The target is a DUF3768 domain-containing protein from Alphaproteobacteria, and the sequence used here may be one domain of it. Its site spans several strands and the neighbouring loops, where hydrophobic side chains lie among polar and charged ones. The binder is a 115-residue nanobody (VHH). Nothing here comes from the laboratory: every structure is computed, and each effect is judged from the predicted interface.

Target sequence: MTAVLDADRVRALNDILRHTLSGGTLVLTAGVITLGRERQQVILDAVAAFDRFDSDNDPHDFGAVEVAGKRVLWKIDYHDHSGRYASPDLADTSVTRRVLTVMLAEEY

Starting nanobody: QLQLVESGGGLVQAGGSMRLSCAASRNVFSLWVGWHRQAPGKQRELVAKIHYGLTYYADSVKGRFTISRDNTKNTVYLQMNSLKVEDTAVYYCAADDRLLGETYWGQGTQVTVSS

Here is the predicted structure of the unmutated complex.
Amino acid sequence: MTAVLDADRVRALNDILRHTLSGGTLVLTAGVITLGRERQQVILDAVAAFDRFDSDNDPHDFGAVEVAGKRVLWKIDYHDHSGRYASPDLADTSVTRRVLTVMLAEEY
Amino acid sequence: QLQLVESGGGLVQAGGSMRLSCAASRNVFSLWVGWHRQAPGKQRELVAKIHYGLTYYADSVKGRFTISRDNTKNTVYLQMNSLKVEDTAVYYCAADDRLLGETYWGQGTQVTVSS
Repeated sequence: MTAVLDADRVRALNDILRHTLSGGTLVLTAGVITLGRERQQVILDAVAAFDRFDSDNDPHDFGAVEVAGKRVLWKIDYHDHSGRYASPDLADTSVTRRVLTVMLAEEY
Repeated sequence: QLQLVESGGGLVQAGGSMRLSCAASRNVFSLWVGWHRQAPGKQRELVAKIHYGLTYYADSVKGRFTISRDNTKNTVYLQMNSLKVEDTAVYYCAADDRLLGETYWGQGTQVTVSS
């Protein structure tokens, strides 16, 4: 039962970060930054609105959007406090640094 | 550009145990890494997959097989316990980069369970 609850909690935390930018760190790559603030906001709005998830085993931690003729990728990574290793427990915010990265597809 | 190398296969008696290893040429924590198997005359099927600490298993192996990873290496393991003759197959490591829509496959390793 705990494993099922943990998976639902991971998805919820990822959705909160994606929708509200709360509970983690936002990273915009150089390509996205270069587009300027207006287009950055359009991109972030598109990422927040993204809903094309698989129903099977989907923690809601990656996706792609087409915005103004660009293919933009977003992903969430989970680090420990040092930033060098993956989080030991994705559902435990006290041991996880959750990072949302938004990038142009050509940068990946 | 991502290479996966399986090891650990071989012959084992029913009821026995075996551990498969999949060494990746680079960090694969953000990918979906899993084991698939293909028995003679059958389609390749997913056995188990892992993404960070999230794990998923086929019903036929649940409770007997455990997928895990070494946080200090780019290596994913499949611990197979209580092996049955039905588990005989070629086992493939696969890494799925869902951002690119690409799947990388290893060469496969034979597991043979004798009665």

Numbering runs sequentially along each chain and follows no antibody scheme. All mutations are in the binder. Each variant is made from and compared with the baseline, the best design up to that point, which is initially the starting nanobody.

Y52F, in CDR2, lowers predicted affinity. In the baseline, Y52 hydrogen-bonds to target D77 and rests against target Y78, A86 and L90. Phenylalanine keeps the ring but lacks the hydroxyl, which suggests that the bond to D77 matters. The variant cannot be placed reliably on the target, so its own contacts are unknown.

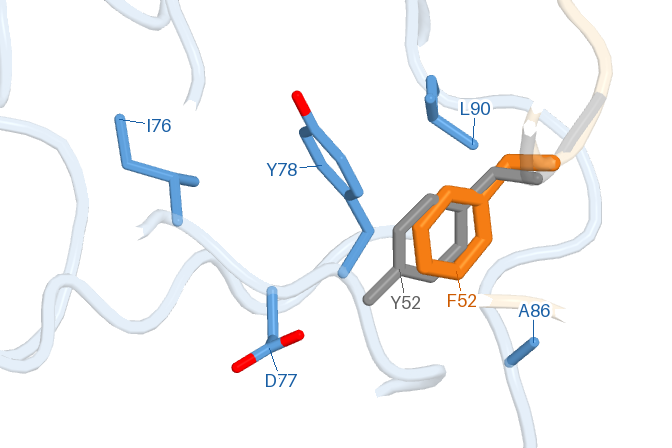
Y52F is shown near target D77, Y78, A86 and L90, with the old side chain in gray, the new one in orange and target residues in blue. Throughout, dashed lines are the polar contacts of just the one model drawn; a bond that most other predictions lack is treated as absent in the text.

Combining L31D in CDR1 with H51Y in CDR2 gives lower predicted affinity. L31 has no consistent partner on the target, whereas H51 lies against target D61 and hydrogen-bonds to it. Disturbing that bond with a larger ring is a plausible cause, but the modelled complex is uncertain and the two mutations cannot be separated.

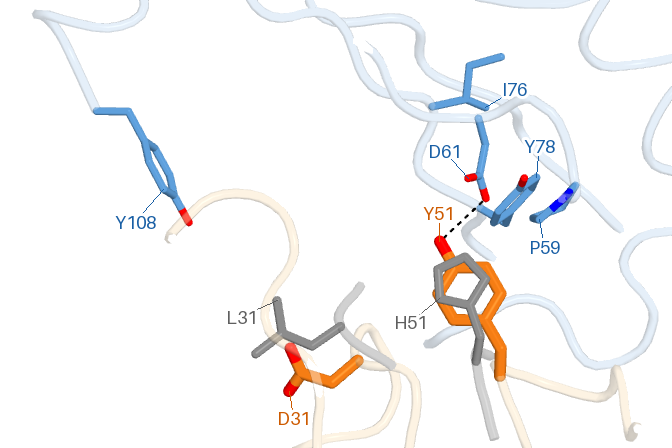
L31D and H51Y are shown with target P59, D61, I76, Y78 and Y108.

With D97R and L99D together in CDR3, predicted affinity is lower. The baseline's D97 hydrogen-bonds to target Y108, and L99 sits in a patch formed by target F62, L73, K75 and Y108. The variant reverses one charge and introduces another where leucine met a largely nonpolar surface. Either could be costly, and no dependable structure emerges to tell them apart.

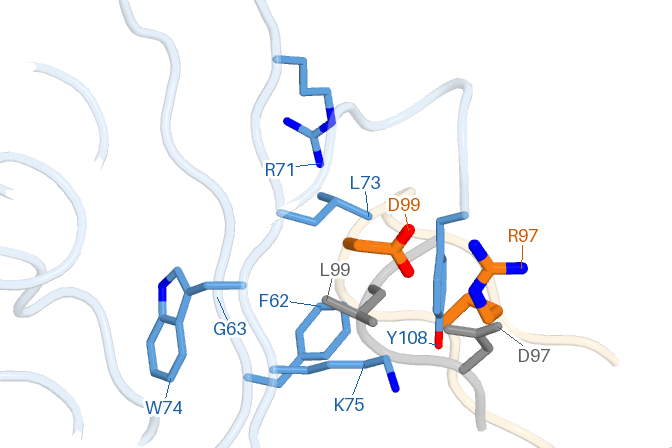
D97R and L99D appear beside target F62, L73, K75 and Y108.

G53T in CDR2, paired with G101E in CDR3, raises predicted affinity, and both mutations enter the baseline. G53 only grazes target L90, while T53 packs against target P88 and L90 and hydrogen-bonds to the L90 backbone. Position 101 goes from no stable contact to a marginal one with target R71, whose charge complements glutamate. The threonine makes the more visible change, although this variant does not isolate its contribution.

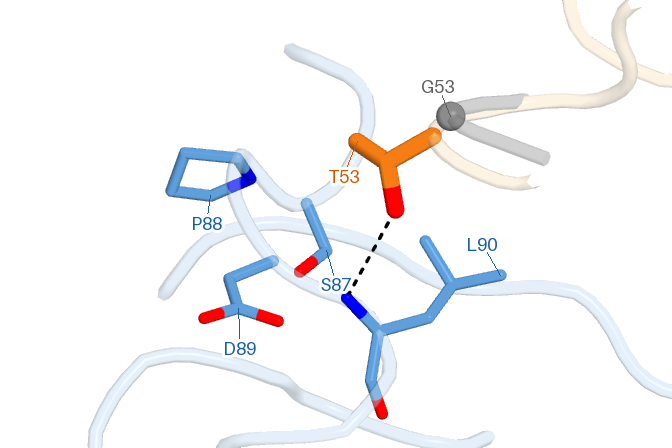
G53T is shown against the target loop from S87 to L90.

F29L, in CDR1, leaves predicted affinity about the same and is not carried forward. Leucine touches target A86 just as phenylalanine does, although binder Y52 loses its own contact with that alanine. An aromatic ring seems unnecessary for meeting so small a nonpolar partner.

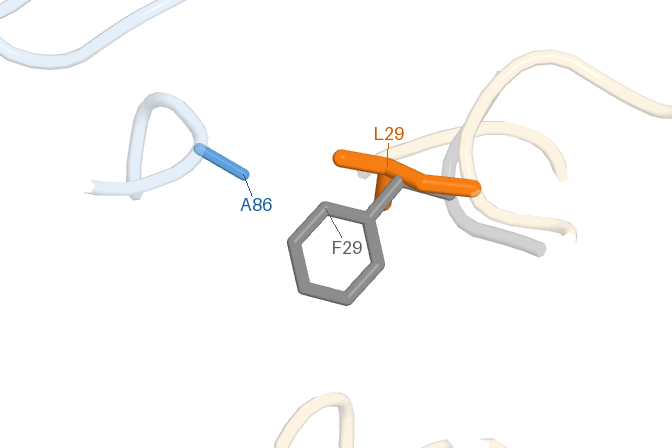
F29L is shown next to target A86.

For H51M, in CDR2, predicted affinity is far lower. Histidine supplies a hydrogen bond to target D61, and the methionine side chain has no donor with which to replace it. The variant's position on the target is unresolved, but the likely inference is that this aspartate needs a suitable polar partner.

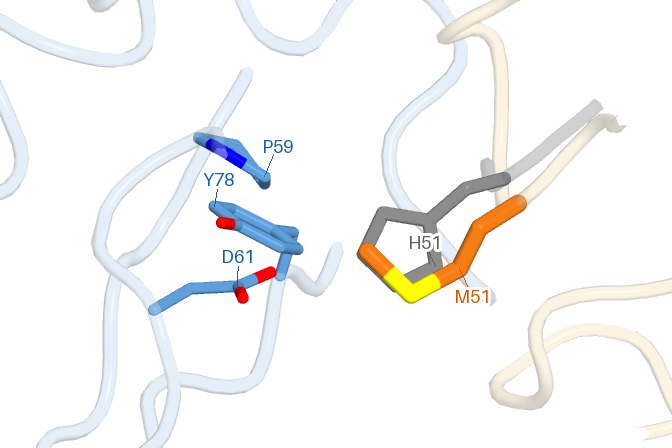
H51M appears with target P59, D61 and Y78.

The CDR2 mutation T53M lowers predicted affinity. Methionine still lies against target P88 and L90, but the hydrogen bond to the L90 backbone disappears. Farther away, binder D97 loses its bond to target Y108, and binder R98 loses a salt bridge to target D54. Nonpolar contact alone appears to suit this loop less well than a short side chain with a hydroxyl, though the distant losses may also contribute.

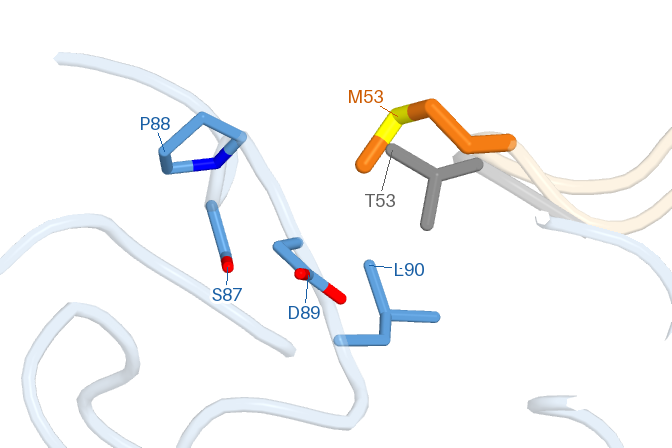
T53M is shown beside target S87, P88, D89 and L90.

L54S, at the next position in CDR2, gives much lower predicted affinity. In the baseline, L54 reaches target V10 in a helix and target P59 and L90 in two loops, linking separate parts of the site. Serine is probably too short and polar to fill this hydrophobic space, and the variant yields no trustworthy binding arrangement.

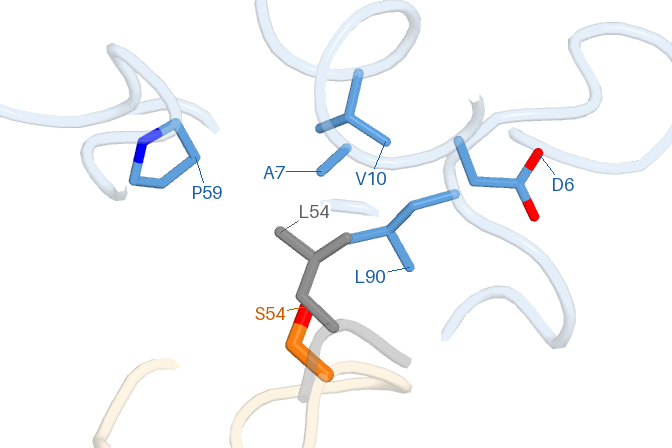
L54S is drawn among target A7, V10, P59 and L90.

With L99M in CDR3, predicted affinity is higher, and the variant becomes the baseline. Methionine retains leucine's contacts with target F62, L73, K75 and Y108 and also reaches target M103. Meanwhile, binder R98 exchanges its salt bridge with target D54 for one with target D61, and binder D97 gives up its bond to target Y108. The longer, unbranched side chain may fit the patch better, and the rearrangement around it may also help.

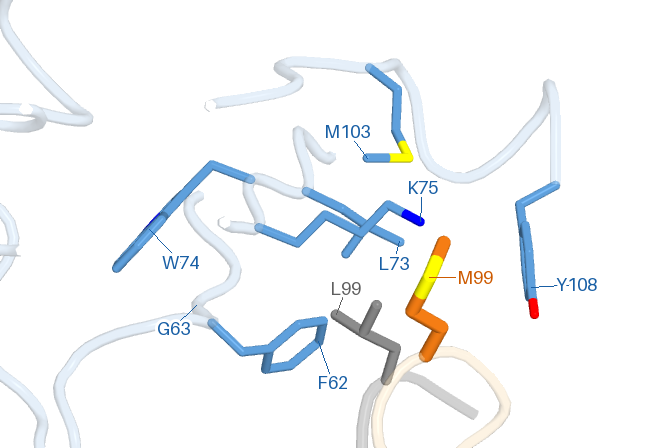
L99M is shown with target F62, L73, K75, M103 and Y108.

R98S, in CDR3, lowers predicted affinity sharply. Arginine forms a salt bridge with target D61 and leans on target F62, whereas serine keeps only the F62 contact. The loss therefore points to the charge pair, which a short, neutral side chain cannot supply.

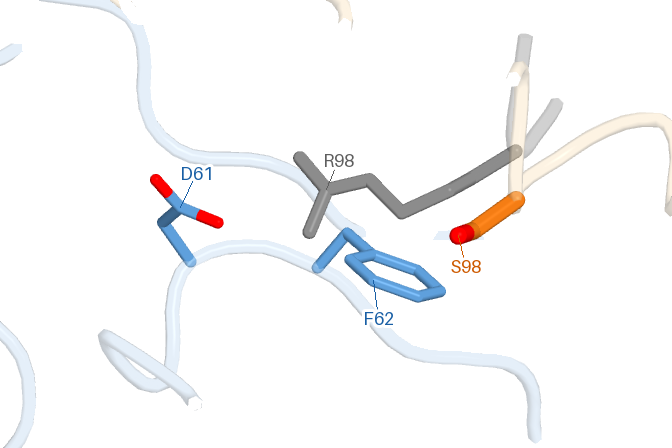
R98S appears beside target D61 and F62.

When T53G in CDR2 is combined with M99F in CDR3, predicted affinity is far lower. Glycine gives up threonine's packing and backbone hydrogen bond at the target loop, leaving a faint touch on target L90. Phenylalanine keeps target F62, L73, K75 and Y108 but misses M103. Binder D97 now packs against and hydrogen-bonds to target Y108, evidently without making up the difference. Both mutations remove contacts, so neither can be held solely responsible.

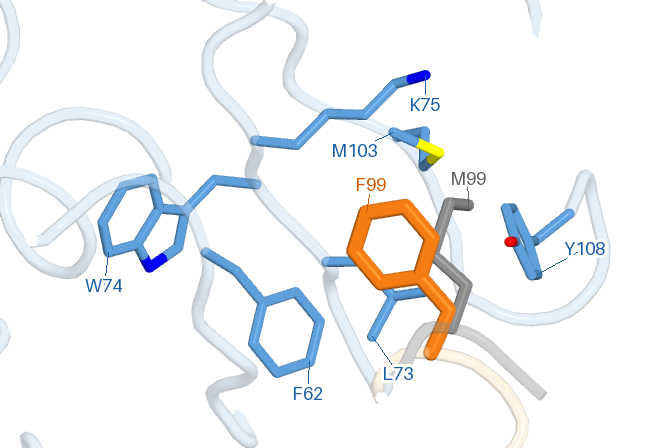
M99F is drawn with target F62, L73, K75, M103 and Y108.

Y52L, in CDR2, makes predicted affinity much lower. Leucine has neither the hydroxyl for bonding to target D77 nor the flat ring that lies against target Y78, A86 and L90, and the variant has no reliable modelled placement. The penalty is larger than for Y52F, suggesting that both ring and hydroxyl contribute, although the two comparisons use different baselines.

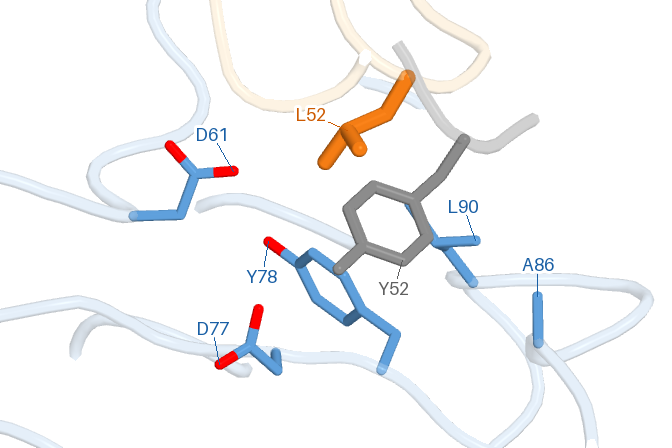
Y52L is shown among target D77, Y78, A86 and L90.

For Y56T, in CDR2, predicted affinity is lower. Tyrosine rests on target N57 and hydrogen-bonds to its backbone, while threonine stays in contact but makes no such bond. Both carry a hydroxyl, so the shorter reach of threonine is a likely explanation.

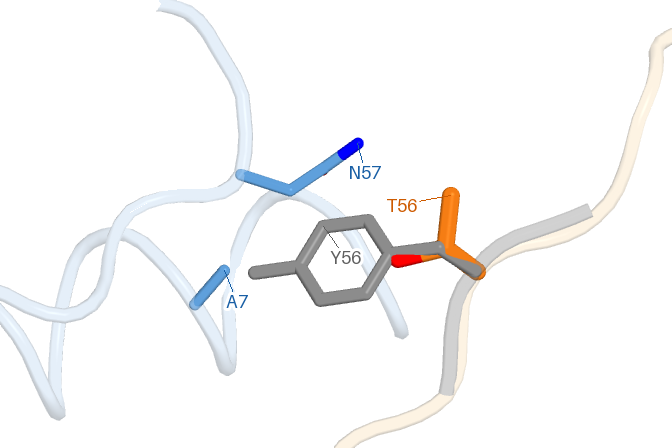
Y56T appears with target A7 and N57.

F29V, in CDR1, gives higher predicted affinity and is kept in the baseline. Valine and phenylalanine both contact target A86, so the contacts do not explain the gain. Since leucine makes no clear difference here, the compact, β-branched shape of valine may suit the binder loop, but this is conjecture.

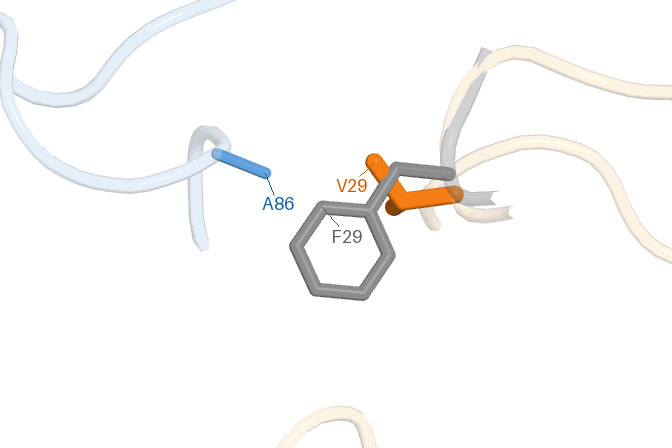
F29V is shown beside target A86.

With S30A in CDR1, predicted affinity is essentially unchanged, and the baseline keeps serine. Either residue only brushes target D77. The serine hydroxyl thus seems to add little to the interface.

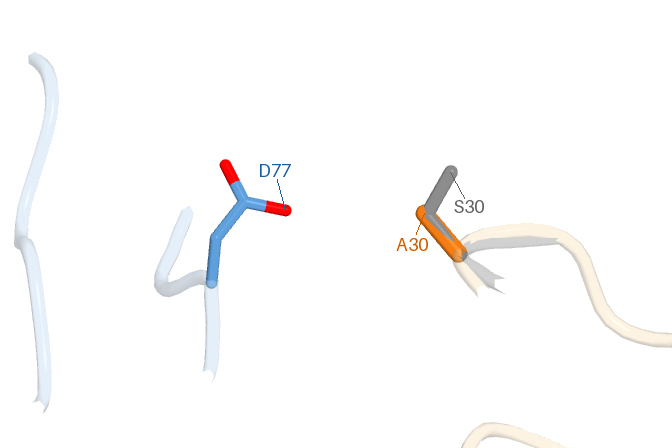
S30A is drawn next to target D77.

H51R in CDR2, together with M99F in CDR3, lowers predicted affinity greatly. In this baseline, H51 hydrogen-bonds to target D61, and M99 nestles against target F62, K75, M103 and Y108. Arginine could pair with an aspartate in principle, but it is much longer than histidine, and phenylalanine is bulkier and stiffer than methionine. The modelled complex is too uncertain to show either misfit, and the loss cannot be assigned to one mutation.

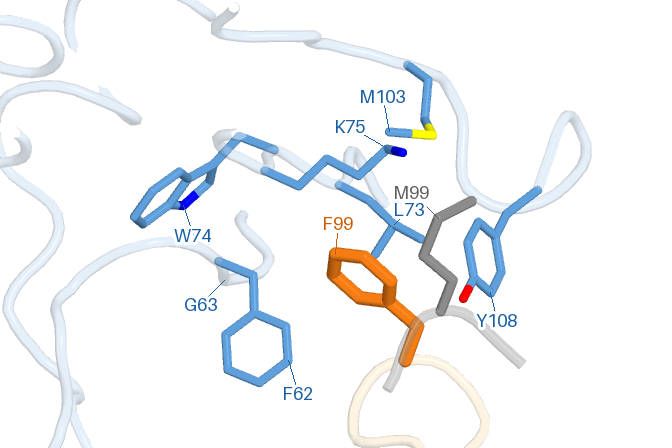
M99F appears among target F62, L73, K75, M103 and Y108.

Y56H, in CDR2, leaves predicted affinity about level, so tyrosine stays. Like tyrosine, histidine both touches target N57 and hydrogen-bonds to it. Read alongside Y56T, this suggests that the position accepts different aromatic side chains able to bring a polar group within bonding distance of that asparagine.

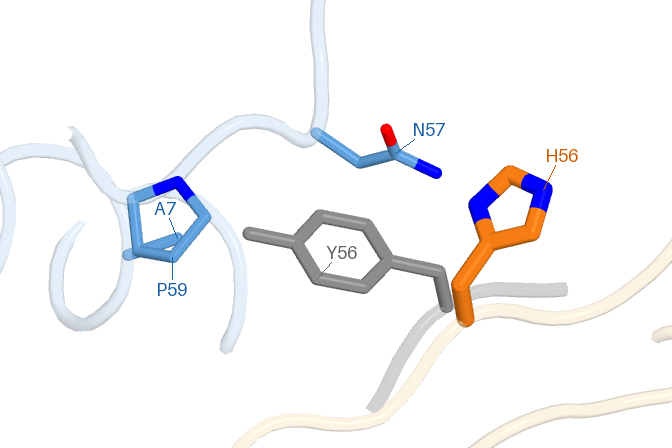
Y56H is shown with target A7, N57 and P59.

The CDR3 mutation R98H results in lower predicted affinity. Histidine preserves the contact with target F62 but not the salt bridge to target D61, and a contact gained between binder L100 and target Y108 does not compensate. Being shorter and mostly uncharged at neutral pH, histidine is probably a poor substitute in this ion pair.

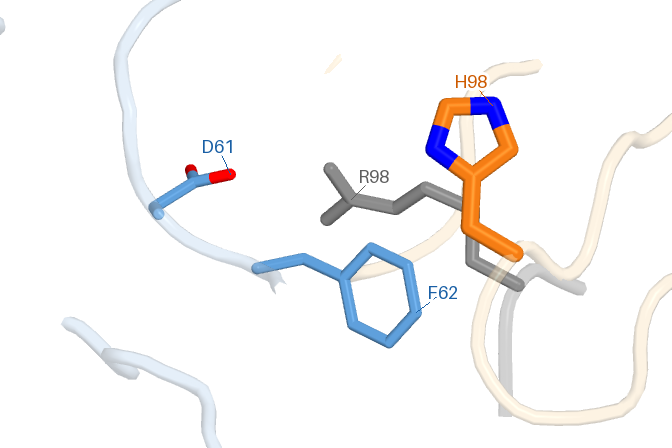
R98H is drawn beside target D61 and F62.

R98S, now made on the baseline containing V29, lowers predicted affinity. As before, the salt bridge to target D61 goes and the contact with target F62 remains, but this time binder L100 also settles against target Y108. That contact might be why the drop, though clear, is smaller than on the earlier baseline. Every replacement tried at position 98 loses the salt bridge and fares worse.

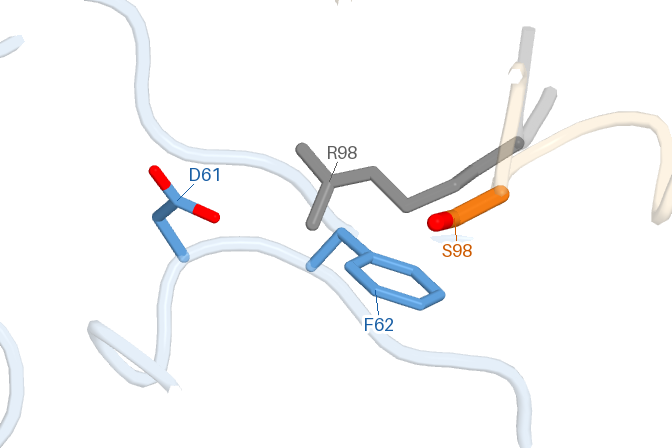
R98S is shown with target D61 and F62.

The best design overall carries F29V, G53T, L99M and G101E. Its predicted affinity is far higher than that of the starting nanobody, and its interface is modelled with confidence. In this complex, binder E101 forms a salt bridge with target R71.

Final sequence: QLQLVESGGGLVQAGGSMRLSCAASRNVVSLWVGWHRQAPGKQRELVAKIHYTLTYYADSVKGRFTISRDNTKNTVYLQMNSLKVEDTAVYYCAADDRMLEETYWGQGTQVTVSS

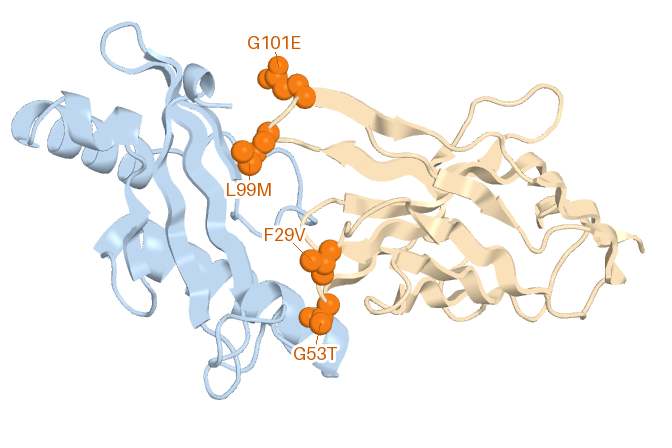
The whole final complex is shown with the target in pale blue, the binder in pale orange and the side chains that differ from the start as orange spheres.

The predictions favor a binder whose CDR2 combines well-placed hydrogen bonds with hydrophobic packing. They prefer histidine at 51 for target D61, tyrosine at 52 for target D77 and its nonpolar neighbours, threonine at 53 for the target loop at P88 and L90, and leucine at 54 between target V10, P59 and L90. Position 56 does about equally well with tyrosine or histidine, each bonding to target N57.

In CDR3, they favor arginine at 98 to pair with target D61 and a flexible, hydrophobic methionine at 99 for the patch around target F62, M103 and Y108. Glutamate at 101 complements target R71, although its effect is never isolated. In CDR1, valine is the best residue tried at 29, position 30 tolerates alanine, and W32 contacts target P59 but is never varied.

The changes to avoid, according to the predictions, are those that deprive target D61 of either partner, remove the hydroxyl or ring at binder position 52, sacrifice the hydrogen bonds at 53 or 56, or put a small polar residue at 54. Aspartate and phenylalanine at 99 appear only in double mutants with lower predicted affinity, so the case against them is less direct.